The target is a peptidoglycan DD-metalloendopeptidase family protein from Bacteroidota, possibly a single domain of it. The site centers on a helix near its N-terminus and the loop that follows, together with nearby residues from the middle and C-terminal end of the chain.

Target sequence: MDLSFTQVLVDLASLGRINVLDLSIDPADYLHIDLSRSIAERISYDLSKPDECEAYITSELIRLGRNVACGGYLEERLIYRSQLFVEEGEKVRSIHLGMDFWCKAGTPVYVPVEGVLHGFKDNNDPGNYGPTIILAHSTQDITWYSLYGHLSRGSLKNLEIGQYMPAGSILGKIGTKEENGEYAPHLHFQLIQDLQGMIADYPGVCALKDLEFYQMNCPDPNLLLQI

Starting binder, a nanobody: QVQLVESGGGLVQAGGSLRLSCTASGRQELKLTHAWFRQAPGKERDRVSAISPLMMITWYHDSVKGRFTISRDNAKNTVYLQMNSLKPEDTAVYYCAARKFNENGNGFEWDYWGQGTQVTVSS

The predicted pose of the binder on its target:
């Protein structure tokens, strides 16, 4: 097993705080919210519906006195349970490969680590990312990528492939549910070692049978963010 | 538990060079992120450079990029700051600092500090 990518992420985090949202947000204000199947089956909200998912998340933020909800890495979610991975006549579980941040539409998204613009596209198929940006990074001769999904359409304007993206600069903004692929407003943030030849898209979920590969190729974003 | 001892400070002419050393003793199995800070009279303490423990990723304040080089020798438990092309504004007390490598920690604070070494750059 090649641990170099994981070591890069942890070492980058050790040098100072890394953020995809405003640096002024206190780490203690992040609520790690559980949207797993087991929770979804025990609450009255239907998490597959954007408005109900947003209402649930908002109610939990208020109840616990927090300002930003996040989480979801390797979470099996009811909203991914449906038609996306029905194969061989059996429903296949959907495992989330990124970390989500639930914030109002229009919230700025920041470049966490310097890199270059690798690709962008409005992935506007139902249930997909909507507006998407992928950055390429090089750290100690290790090439790796970061993916930012569910952005606003305006976030894709005036981008040029290969442009330099300094850490701390504004990358884009979180999109509305009407533009983000029909989700409650949030950022999907994902780390990827090998894009497997893709440019402006990459799987954000996987079937359980493929988890060993995808867990290694898409490590926990919180190795980098440590929130 | 971890003690940091700096050495290599002194008086040097502008344009000259110094090499600072920071030797760690104590619980050596801990993997530490090391940094150099400096504090001039009447100013805030500022981070000058840092080096990570696993992949040796370095960071430099803009005011020293290209002039200062941080490195580490794990066999000697020592971190170095090579300071070249020194300027009078580099005059300060330089402190070695370290923090524990902690995957689950909120460690944006520096856990260990040395006593400092004076660097004086004359014109």

Numbering runs sequentially along each chain, not by an antibody scheme. Every structure and every effect described here is computed, not measured. Each round modifies the best design so far, called the parent.

## Round 1: T33G and I51P

The T33G/I51P variant is predicted to lose much of its affinity. In the parent, T33 in CDR1 hydrogen bonds to the target's S14, while I51 in CDR2 only grazes the target's L15. The variant has no reliable bound model. Glycine removes the hydroxyl and proline may distort CDR2, so either could be responsible.

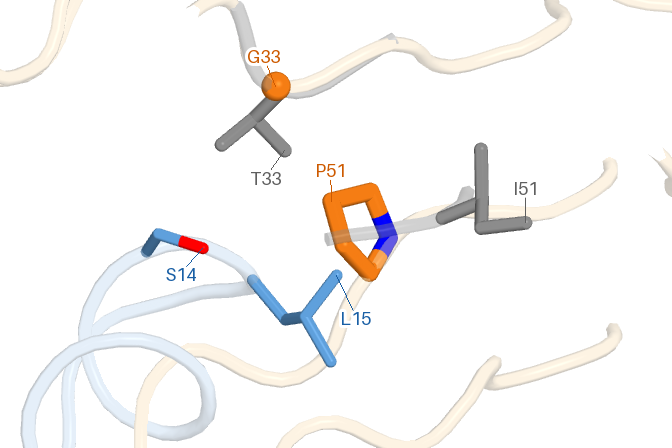
T33G and I51P overlaid on the parent's pose near target S14 and L15, with old side chains gray, new ones orange and target residues blue. The close-ups each come from a single predicted structure, whose polar contacts are dashed; the description keeps to bonds found in a majority of the models.

## Round 2: M55T and G107R

If M55T and G107R are applied, predicted binding goes up. M55 in CDR2 lies against the target's Q7, V8, D11 and Q140. Threonine keeps the backbone hydrogen bonds to D11 and Q140, touches L3, Q7 and V8, and adds a side-chain hydrogen bond to D11. Position 107 in CDR3 makes no lasting contact either way, which points to T55 without proving it. Both replacements carry forward.

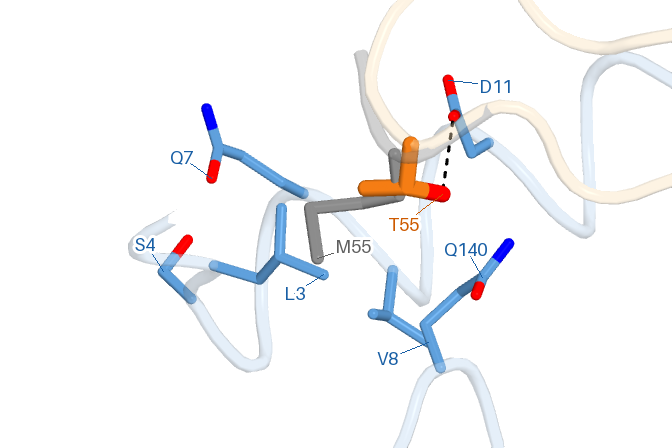
M55T beside target L3, Q7, V8, D11 and Q140.

## Round 3: T33S and N102Q

T33S and N102Q go in next, and modelled affinity rises. The slimmer serine rests against the target's S14 and hydrogen bonds to its backbone. In CDR3, position 102 trades a faint contact with the target's Q226 for one with V10. Elsewhere, the binder's A50 meets L15, and T55 leaves Q7 and V8 to hydrogen bond with Q140. The gain may come from this general resettling, and both replacements stay.

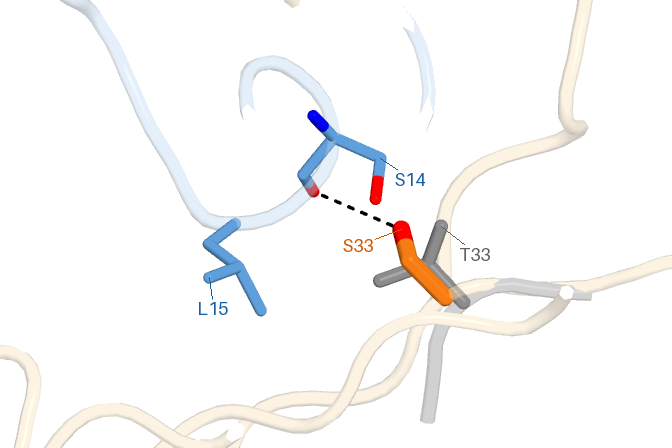
T33S next to target S14 and L15.

## Round 4: I57L and N106M

If you make I57L and N106M, computed binding stays about where it is. Leucine in CDR2 keeps the target's D11, L12 and Q140, gains T139 and gives up L15, which the binder's W59 now covers. Position 106 just brushes the target's Q226 in both designs. One aliphatic side chain seems able to stand in for another at 57, but the parent is retained.

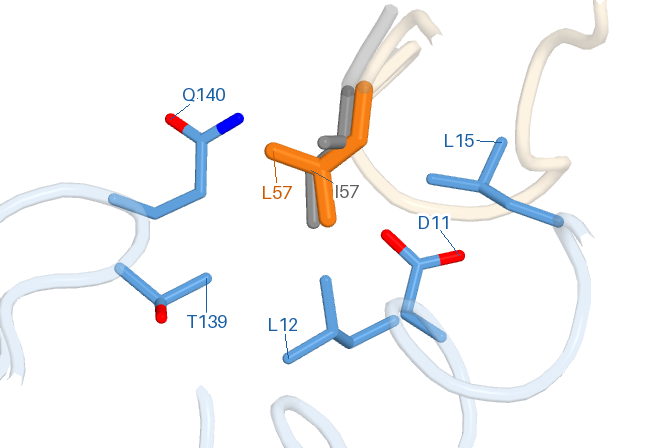
I57L among target D11, L12, L15, T139 and Q140.

## Round 5: L54I and F108W

L54I with F108W is expected to weaken binding sharply. I54 keeps its hold on the target's D11 and adds Q7. The bigger change is in CDR3, where F108 lies across the target's S14, G16, R17 and Q226, with a backbone hydrogen bond to Q226. Tryptophan retains only G16 and R17, and the binder shifts. The larger ring may not fit, though L54I could contribute.

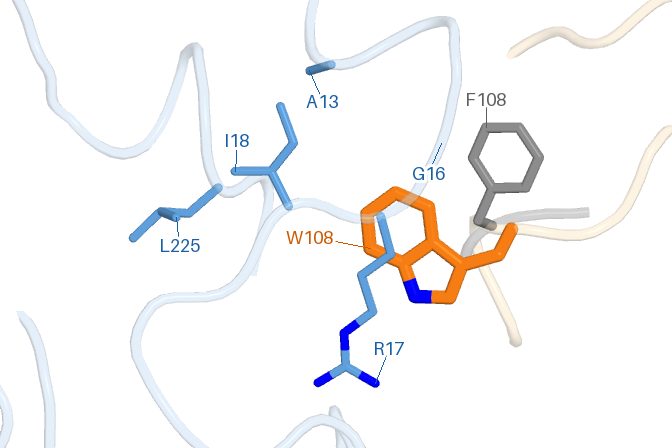
F108W near target A13, G16, R17 and I18, with the parent overlaid on the new pose.

## Round 6: A50Y and F108L

The A50Y/F108L variant is predicted to bind far more weakly, and no dependable pose emerges. The binder's A50 already touches the target's L15, so a tyrosine there probably lacks room. Leucine at 108 also removes the flat ring that covers the end of the target's helix.

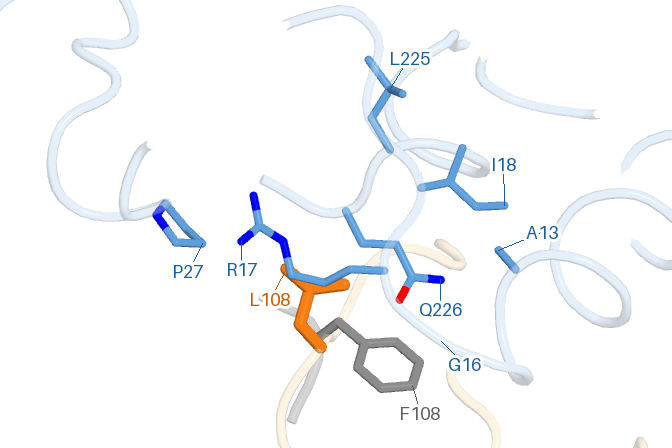
F108L overlaid on the parent's pose near target G16, R17 and Q226.

## Round 7: T55K and N106I

If T55K and N106I are applied, predicted binding goes down steeply. Lysine keeps the backbone bonds to the target's D11 and Q140 but loses threonine's side-chain bonds, and it forms no salt bridge with D11. A charge may sit poorly beside the target's V8. I106 loses a marginal contact with Q226, and the binder's R99 and R107 let go of Q226 and P27, respectively.

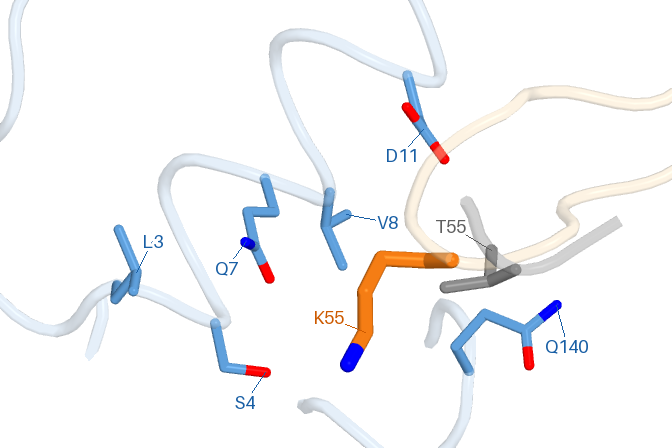
T55K beside target Q7, V8, D11 and Q140.

## Round 8: S33D and T55D

With S33D and T55D in the binder, modelled affinity falls a long way. There is no trustworthy complex to inspect. Both parent residues use small, neutral side chains to hydrogen bond with the target. Aspartate at 55 would plausibly repel the target's D11, and at 33 it cannot donate a hydrogen bond to the backbone of S14.

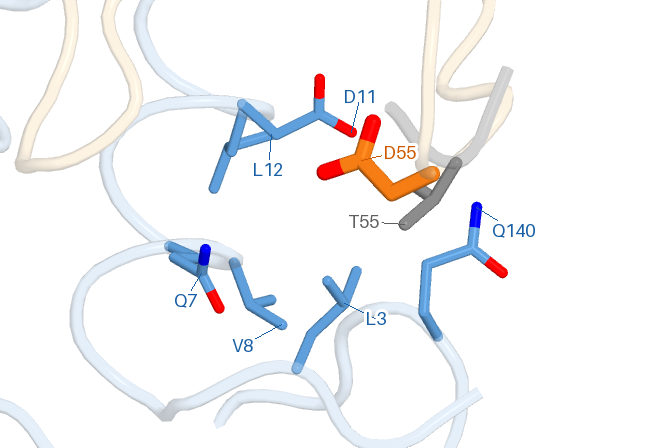
T55D overlaid on the parent's pose near target V8, D11 and Q140.

## Round 9: Q102N and W110L

If you make Q102N and W110L, computed binding drops heavily. Position 102 simply returns to its starting residue and its faint contact with the target's Q226. W110 in CDR3 leans on the target's L15, whereas leucine makes no stable contact, and the binder's A50 loses L15 too. Uncovering this hydrophobic residue is the likelier cause.

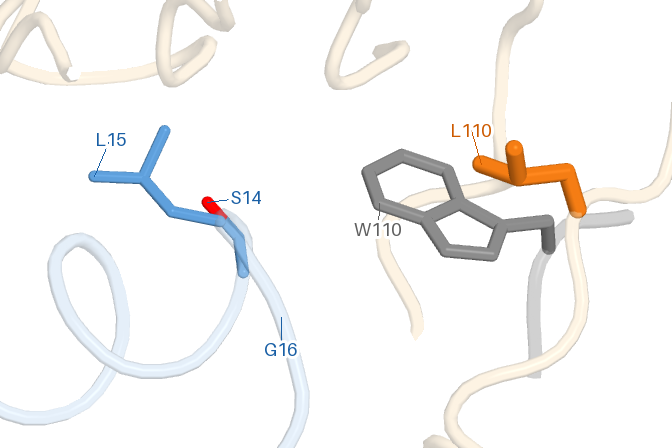
W110L near target S14, L15 and G16.

## Round 10: A50F and W110M

A50F with W110M is expected to weaken binding greatly, and the variant cannot be placed with confidence. Both parent residues touch the target's L15. Enlarging one while shrinking the other evidently does not balance out, perhaps because shape matters here as well as hydrophobicity.

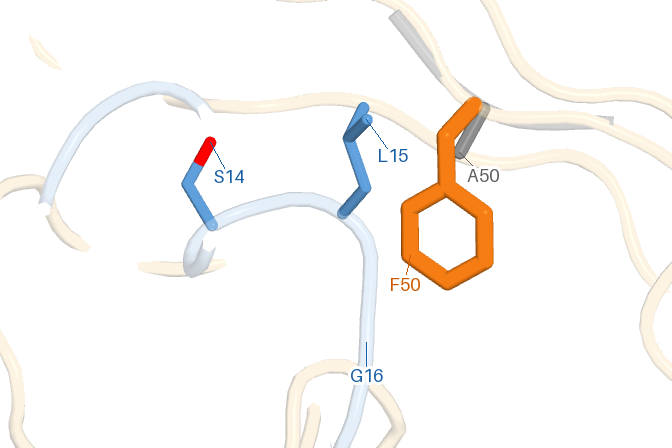
A50F overlaid on the parent's pose near target S14, L15 and G16.

## Round 11: S33Q and I51R

The S33Q/I51R variant is predicted to lose most of its affinity, with no credible pose. Glutamine may be too long for serine's close approach to the target's S14. I51 hardly reaches the target's L15, but this position usually faces into a nanobody's core, where arginine could upset the fold.

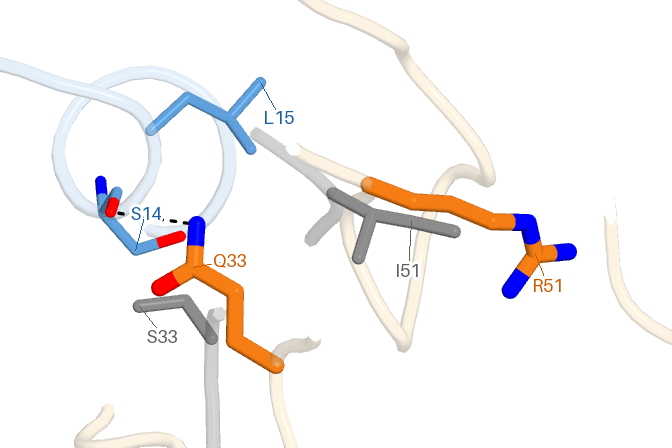
S33Q and I51R near target S14 and L15.

## Round 12: E103L and F108L

If E103L and F108L are applied, predicted binding goes down a great deal. L103 in CDR3 makes firmer contact with the target's V10 than glutamate does. L108, however, keeps only R17, losing S14, G16 and Q226, backbone hydrogen bond included. That loss probably dominates. Since F108L has a pose here, A50Y looks the more disruptive replacement in round 6.

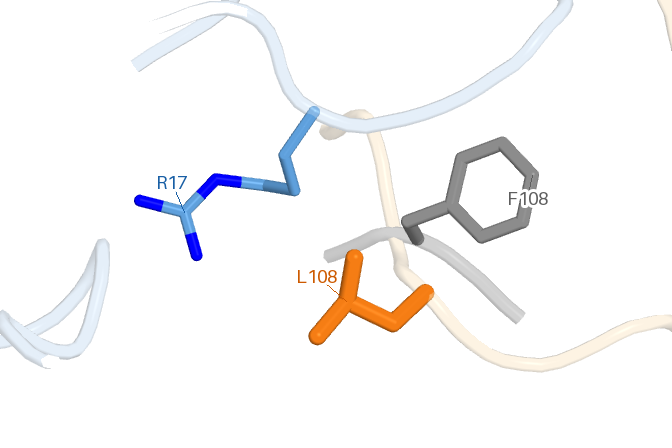
F108L beside target R17, with the parent overlaid on the new pose.

## Round 13: S33E and F108P

The binder takes S33E and F108P, and its modelled affinity falls drastically. No convincing complex forms. Glutamate brings both length and charge to the spot beside the target's S14. Proline removes the aromatic ring and constrains a backbone that hydrogen bonds to the target's Q226. Either could be enough.

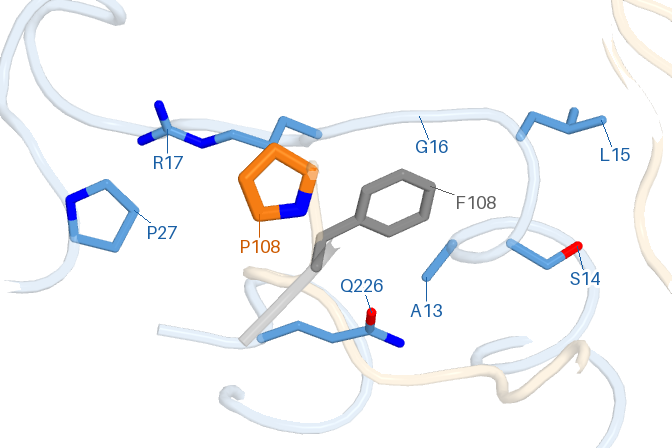
F108P overlaid on the parent's pose near target S14, G16, R17 and Q226.

## Round 14: T55V and F101M

If you make T55V and F101M, computed binding goes up. Valine has threonine's shape without its hydroxyl. It gives up the side-chain hydrogen bonds to the target's D11 and Q140, keeps the backbone ones, and nestles against Q7, V8, D11 and Q140. The binder's P53, L54 and I57 also gain contacts, while M101 in CDR3 keeps the target's V10 but loses D11.

A compact, uncharged side chain thus seems to matter more at 55 than a hydroxyl, although F101M may share the credit. This variant becomes the parent.

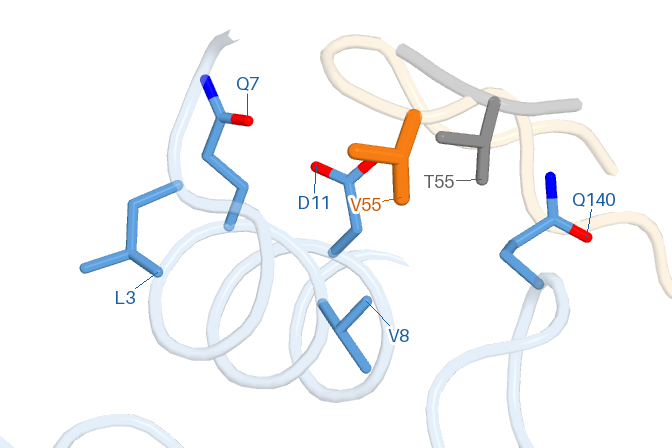
T55V beside target Q7, V8, D11 and Q140.

## Round 15: I57T and G105Y

I57T with G105Y is expected to weaken binding severely. I57 spans the target's D11, L12, L15, T139 and Q140, but the smaller, polar threonine reaches only L15. In CDR3, G105 makes a backbone hydrogen bond to the target's Q226, while tyrosine merely skims Q226 and I227, and neighboring N104 loses Q226 as well. Both losses plausibly count.

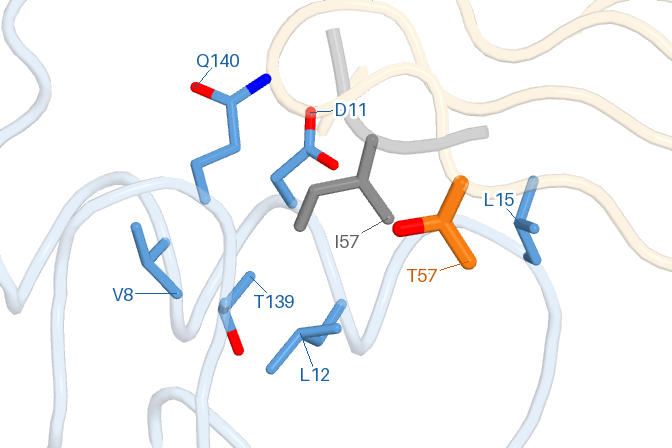
I57T among target D11, L12, L15, T139 and Q140.

## Round 16: I51S and R99K

The I51S/R99K variant is predicted to bind much more weakly. Position 51 still only grazes the target's L15, and position 99 goes from light contact with A13, S14 and Q226 to S14 alone. These small changes hardly explain the drop. The binder's N104 and G105 both lose their hold on Q226, so the original residues may help position the loops.

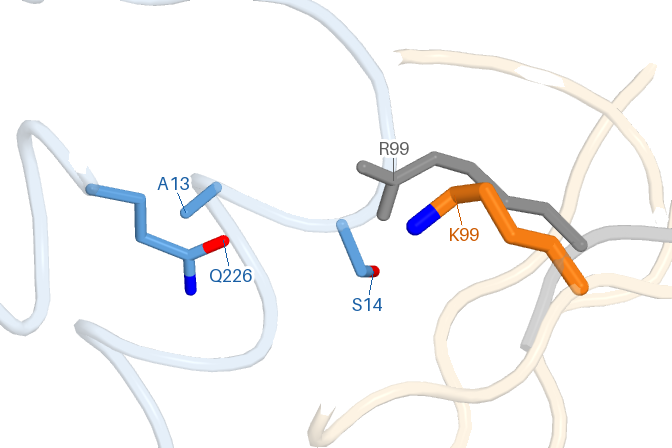
R99K near target A13, S14 and Q226.

## Round 17: I51W and S52N

If I51W and S52N are applied, predicted binding goes far down, leaving no reliable pose. The binder's S52 hydrogen bonds to the target's D11 while tucked against L15, a space asparagine may overfill. Tryptophan at 51 could separately distort the base of CDR2.

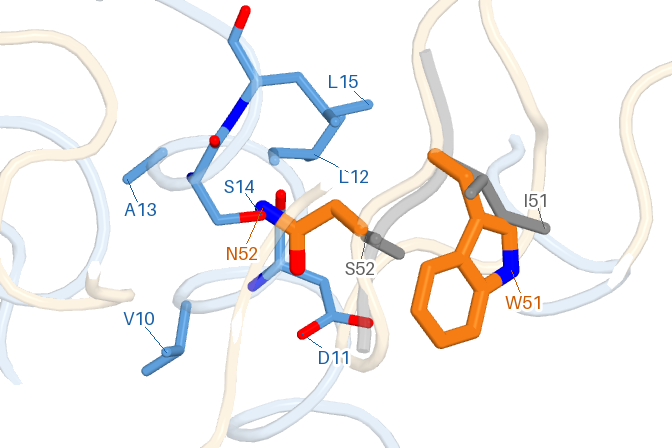
S52N and I51W overlaid on the parent's pose near target D11, S14 and L15.

## The resulting design

The best design is the round 14 variant, which differs from the start by T33S, M55V, F101M, N102Q and G107R. It is predicted to bind far better than the start, with a confidently modelled interface. In this model, R107 forms a salt bridge with the target's D26.

Final sequence: QVQLVESGGGLVQAGGSLRLSCTASGRQELKLSHAWFRQAPGKERDRVSAISPLVMITWYHDSVKGRFTISRDNAKNTVYLQMNSLKPEDTAVYYCAARKMQENGNRFEWDYWGQGTQVTVSS

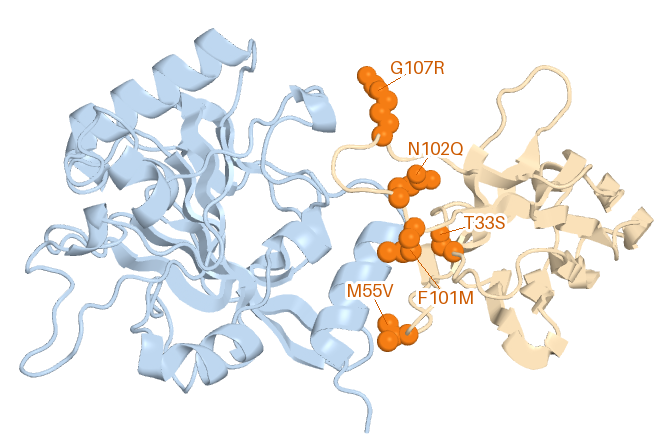
The whole final complex, with the target pale blue, the binder pale orange and side chains that differ from the start as orange spheres.

## What this target wants

The predictions favor a close fit along the target's helix, with CDR2 gathered around D11. That means serine at 52 to hydrogen bond with it, backbone bonds from 54 and 55, a compact, neutral residue such as valine at 55, and isoleucine or leucine at 57 to cover L12 and Q140. Beside the target's S14, they favor serine at 33. Around L15, they favor keeping alanine at 50, tryptophan at 110 and the framework R47, which bonds to its backbone.

In CDR3, the favored residues are phenylalanine at 108 over the target's S14 to G16, glycine at 105 against Q226, and a hydrophobic residue at 101 on V10. I51 and R99 look worth keeping despite their slight contacts.

The predictions argue against charge at 55, long or acidic residues at 33, aromatics at 50, and a small polar residue at 57, and no replacement tried at 51, 108 or 110 fares well. Because every round changes two residues, these single-position preferences remain inferences.